The target is a putative bacterial pre-16S rRNA nuclease.

Target sequence: MRALGIDFGLRRVGLALSDPEMIIASPLKTIEWDDYDSLVREISELIIEKEVGTVVIGKPLHLSGQISEMAEKAQQLGASLLQMNSHVKIIEMDERLSSKEAERALQTAGVKTGHNKAAVDTIAASLILQTYLD

Starting minibinder: DERKRELQEYVIAVRRELREKGLTSKERRTREFFAAYAVAQFARGEDEESLERALDYLERELERLLQ

Nothing here has been assayed, so every structure and every effect on binding is a model's prediction.

## Design 1

With R19->H, R31->H and S50->W, the complex is predicted to be far weaker than with the starting binder. H31 still hydrogen-bonds to the target's E101, but gives up arginine's salt bridge there and its hydrogen bond to T131. H19 makes no lasting contact. W50 settles against the target's L106 and V111 while the binder's V39 loses V111, so the indole may be displacing existing packing. We keep the starting binder as the current lead.

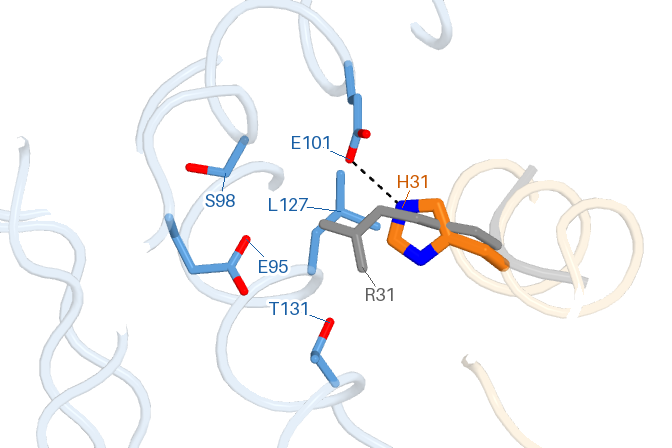
R31->H near the target's E101 and T131, with the old side chain gray, the new one orange and target residues blue. In every panel, a dashed line is a polar contact in that particular model; the text goes by what most predictions agree on, which may be fewer bonds.

## Design 2

For S25->V with S50->Q, predicted binding improves. In the binder's loop, valine trades serine's side-chain hydrogen bond to the target's D134 for packing on Q130, T131 and D134, and the backbone hydrogen bond survives. On helix 3, S50 only grazed the target, whereas glutamine is long enough to lie along its V111 and K112 and hydrogen-bond to the K112 backbone. Either edit could help, and both go into the current lead.

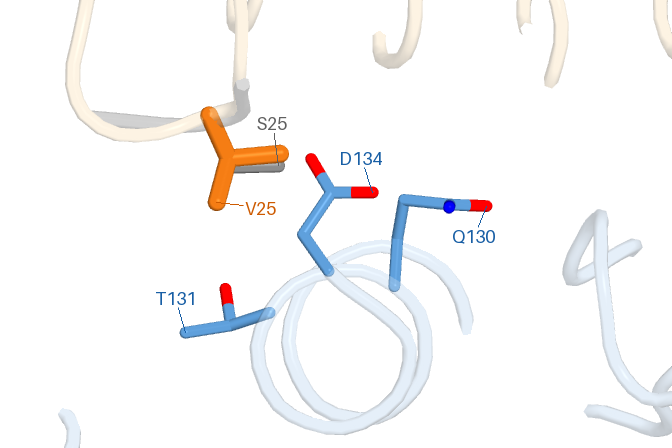
S25->V beside the target's Q130, T131 and D134.

## Design 3

The variant with E32->Q, F34->A and F42->L seems, in the model, to bind less strongly than the current lead. Both helix 2 phenylalanines shrink: A34 no longer reaches the target's I24, and L42 exchanges the target's T113 for P27. On helix 1, the binder's V11 also leaves I24, so I suspect thinner hydrophobic cover is the cost. Position 32 has no stable contact before or after.

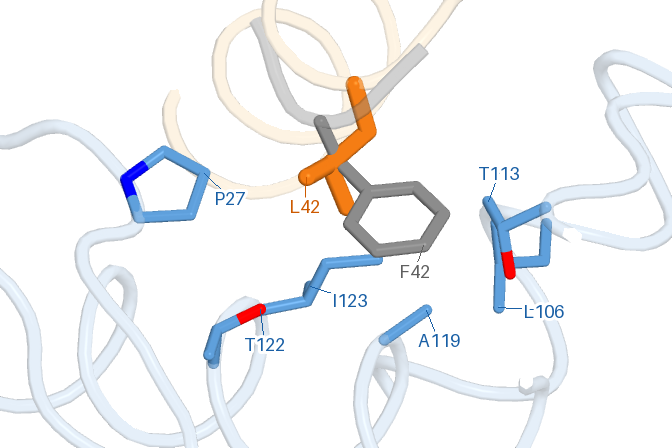
F42->L among the target's P27, T113, A119 and I123.

## Design 4

Together, T24->V, F34->Y and E46->S are predicted to be very unfavorable for binding. Y34 keeps the ring's packing and adds a hydrogen bond to the target's D134, but the binder's loop comes away from that residue: V24 loses the contact threonine had, and V25 loses its packing and backbone hydrogen bond. The new bond may be a poor exchange for a seated loop. S46 gives up only a glancing contact.

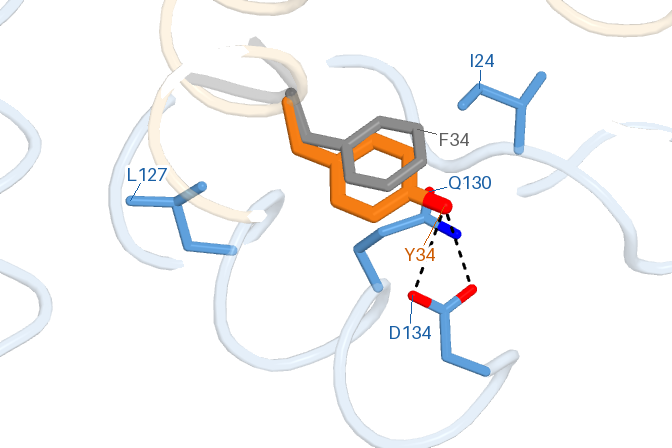
F34->Y with the target's I24, Q130 and D134.

## Design 5

Applied to the current lead, R31->L and Q50->G strongly disfavor predicted binding. The model cannot place this variant reliably, so we can only consider what is removed. R31 forms salt bridges with the target's E95 and E101 and hydrogen bonds with S98 and T131, none of which a leucine side chain can supply. Glycine strips away Q50's grip on the target's V111 and K112, and may also loosen helix 3.

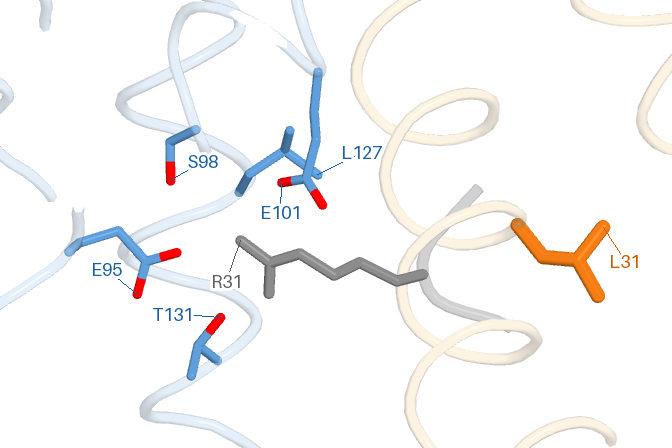
R31->L, laid onto the earlier design's pose, near the target's E95, S98, E101 and T131.

## Design 6

The complex carrying Q8->F, A38->L and Q50->M is computed to be much less tight than the current lead's. F8 forfeits a hydrogen bond to the target's S26, and M50 keeps the target's V111 but loses K112. L38 spreads from the target's I123 onto S126 and L127, yet the binder's V11 and I12 lose packing on I24, D19 and I23. Added bulk at 38 may be levering helix 1 away.

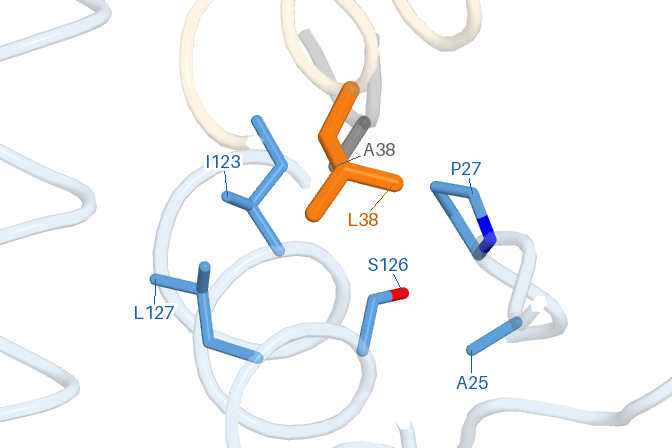
A38->L against the target's I123, S126 and L127.

## Design 7

With V11->A, R15->F and A35->L, modelled binding improves. F15 gives up arginine's salt bridge to the target's D134 and its hydrogen bonds to the target backbone, and packs on I24 and Q130. The binder's R19 picks up backbone bonds to the target's M22 and I23, perhaps compensating. L35 extends from the target's L127 to A105, while A11 still touches I24. Better nonpolar packing is a plausible explanation, though no edit is isolated. This becomes the current lead.

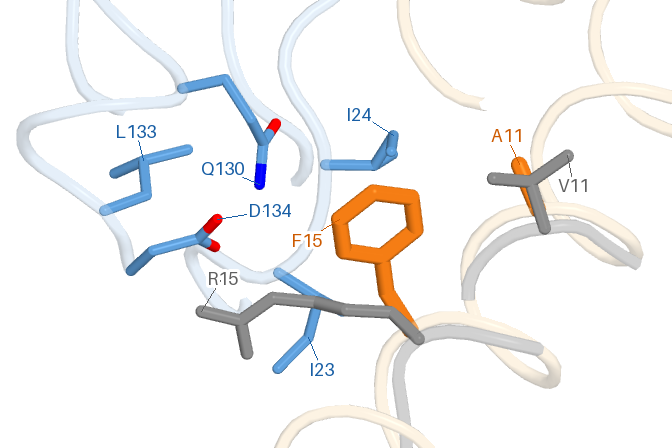
R15->F and V11->A around the target's I23, I24, Q130 and D134.

## Design 8

The V25->H, E46->Y variant appears to bind far less strongly in the prediction. Histidine touches and hydrogen-bonds to the target's D134, but abandons valine's packing on L127, Q130 and T131, along with the backbone bond to D134. Neither residue at 46 holds a contact, so my suspicion falls on the loop, where a compact nonpolar side chain seems to fit better.

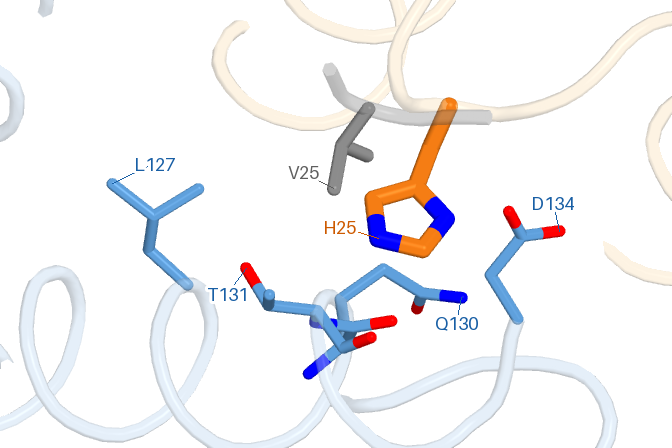
V25->H beside the target's L127, Q130, T131 and D134.

## Design 9

The pair A38->L and Q41->R is unfavorable for predicted binding. Locally, both gain: L38 adds the target's P27 and S126, and R41 keeps P27 while hydrogen-bonding to S26. Elsewhere, though, the binder's A11 leaves the target's I24 and V25 leaves T131. As in design 6, leucine at 38 comes with losses farther away, which suggests it props the surfaces apart.

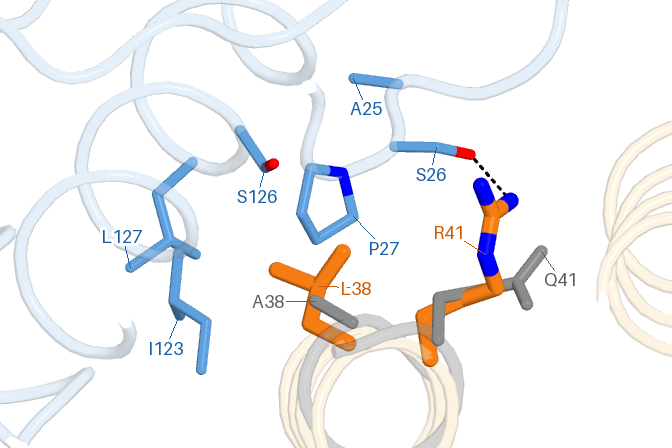
A38->L and Q41->R near the target's S26, P27, I123 and S126.

## Design 10

Introducing R19->D, E32->L and Y37->G sharply disfavors computed binding, and no dependable pose emerges. In the current lead, R19 donates hydrogen bonds to the target's backbone at M22, I23 and L133, which aspartate cannot do. Glycine removes Y37's packing on the target's I24 and S26 and its hydrogen bond to S26. L32 drops both a salt bridge to the target's R104 and a like-charge approach to E101. I cannot apportion these effects.

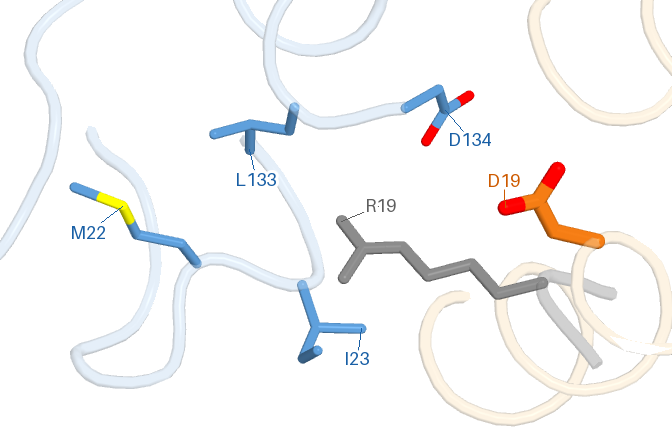
R19->D, laid onto the earlier design's pose, by the target's M22, I23, L133 and D134.

## Design 11

With T24->S and F42->I, the complex is predicted to be about as tight as the current lead's. Serine preserves threonine's contact with the target's D134. Isoleucine retains the target's A119 and I123 and exchanges T122 for P27, so this patch apparently accepts an aliphatic side chain as well as a ring. That makes leucine at 42 a less obvious culprit in design 3. Neither edit is carried forward.

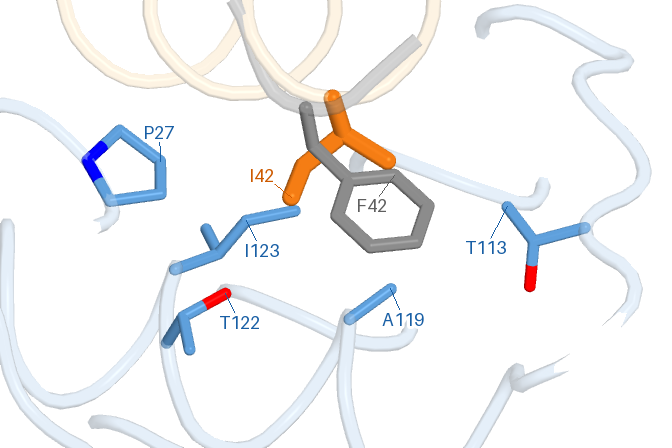
F42->I among the target's P27, A119, T122 and I123.

## Design 12

For R31->Y, Y37->Q and E46->S, predicted binding deteriorates badly, and the model finds no convincing placement. Tyrosine cannot replace R31's salt bridge to the target's E101, and glutamine lacks the ring that Y37 lays over the target's I24 and S26. E46 has no persistent contact to lose, so the other edits are the likelier causes.

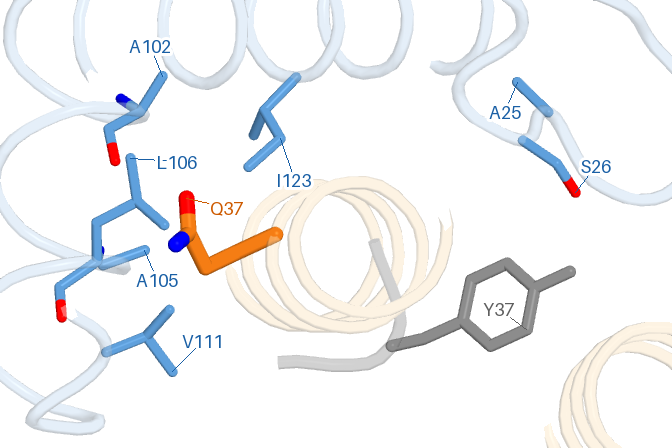
Y37->Q, laid onto the earlier design's pose, with the target's A25, S26 and I123 among the residues drawn.

## Design 13

The variant with A38->Y, E46->L and R53->Q looks much weaker than the current lead in the model. Y38 packs across the target's P27, I123, S126 and L127 and hydrogen-bonds to Q130, but the binder's A11, F15 and R16 all shed contacts, again suggesting crowding. On helix 3, the shorter Q53 loses arginine's hydrogen bond to the target's G110 backbone. L46 merely brushes the target's V111.

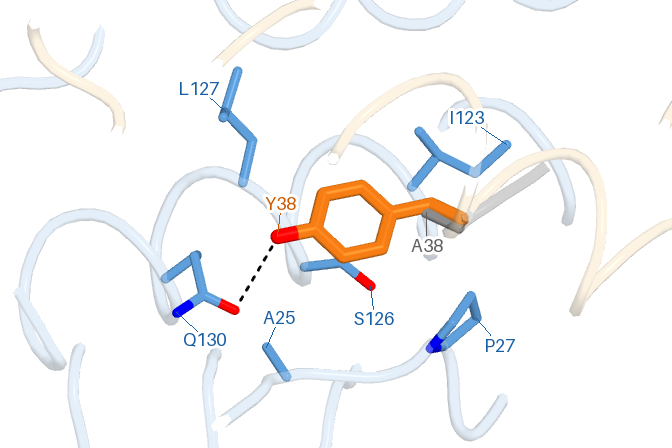
A38->Y against the target's P27, I123, S126, L127 and Q130.

## Design 14

The combination K4->A, A11->V and E32->R is favorable for predicted binding. Valine returns to 11, offering more nonpolar surface to the target's I24, which alanine also touched. R32 makes no firm contact; the edit removes a negative charge near the target's E101, at the price of the salt bridge to R104. Relieved repulsion may help, but the contacts do not settle it, and position 4 stays off the interface. All three edits enter the current lead.

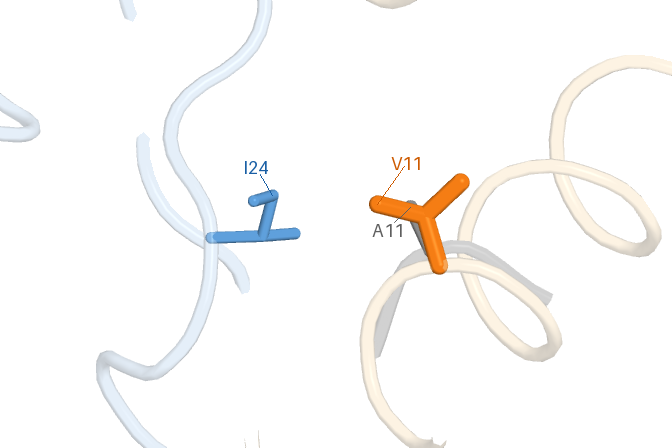
A11->V next to the target's I24.

## Design 15

Applied to the current lead, F15->Y and V25->A disfavor modelled binding. Y15 keeps the ring's packing and gains a hydrogen bond to the target's D134. A25 retains its backbone bond to D134 but no longer reaches the target's L127, Q130 and T131. As in design 4, a new tyrosine bond to D134 does not appear to make up for lost loop packing.

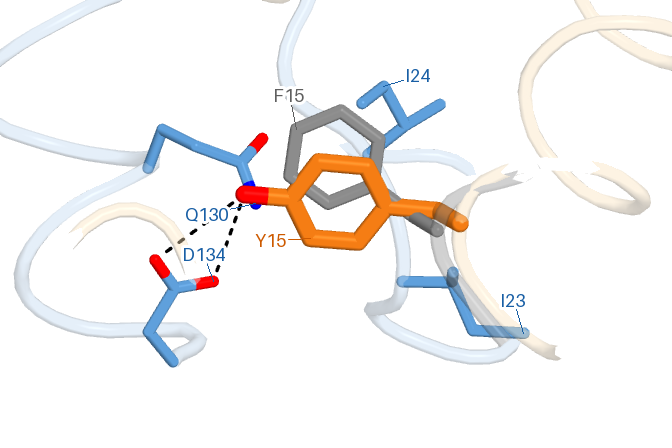
F15->Y with the target's I24, Q130 and D134.

## Design 16

The complex with E46->A and Y57->F is expected to hold about as tightly as the current lead's. F57 packs on the target's T108 and A109 just as tyrosine does, suggesting the hydroxyl is dispensable, and A46 loses only a faint touch on the target's T113. The current lead stands.

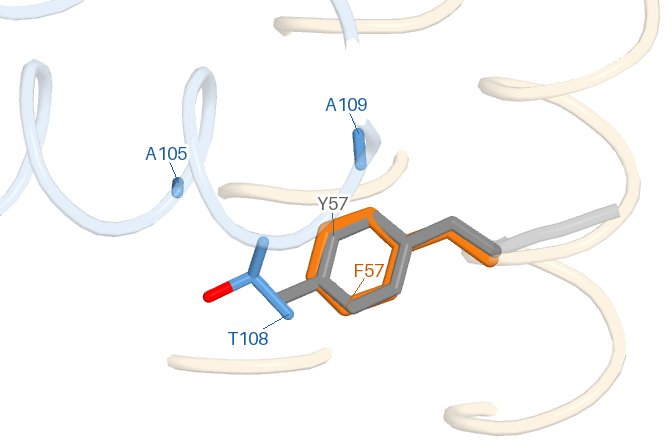
Y57->F beside the target's T108 and A109.

## What this target wants

The best overall is design 14, with a confidently modelled interface and far better predicted binding than the start. It carries K4->A, R15->F, S25->V, E32->R, A35->L and S50->Q.

Final sequence: DERARELQEYVIAVFRELREKGLTVKERRTRRFFLAYAVAQFARGEDEEQLERALDYLERELERLLQ

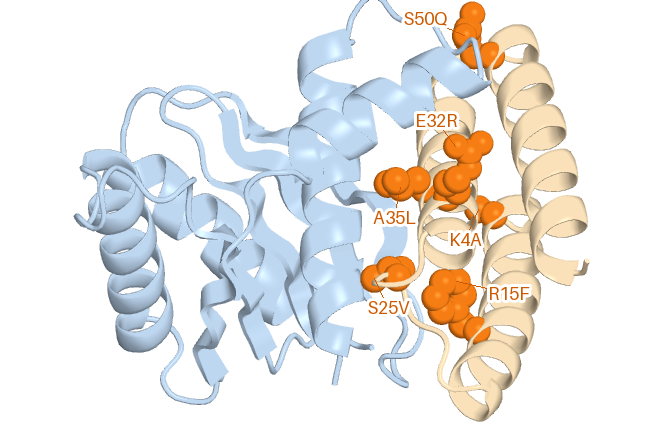
The whole final complex, with the target pale blue, the binder pale orange and side chains that differ from the start as orange spheres.

Because the edits came in groups, preferences at single positions remain inferences. The predictions favor a broad nonpolar face: the binder's V11, I12, F15, F34 and Y37 around the target's I24; V25 and L35 on its L127; V39 against its A105, L106 and V111; and phenylalanine or isoleucine at 42 over its I123. Either tyrosine or phenylalanine serves at 57.

Around that face, they favor long polar side chains on the binder: R31 paired with the target's E101, and R19, Q50 and R53 bonding to the target's backbone. The binder's loop should stay seated on the target's D134, with threonine or serine at 24, while 46 seems to contribute little.

The predictions argue against enlarging the binder's A38, replacing R31 or Y37, shrinking F34, or trading loop packing for a new hydrogen bond to the target's D134. Extra contacts at one position repeatedly accompany weaker modelled binding when contacts elsewhere are lost.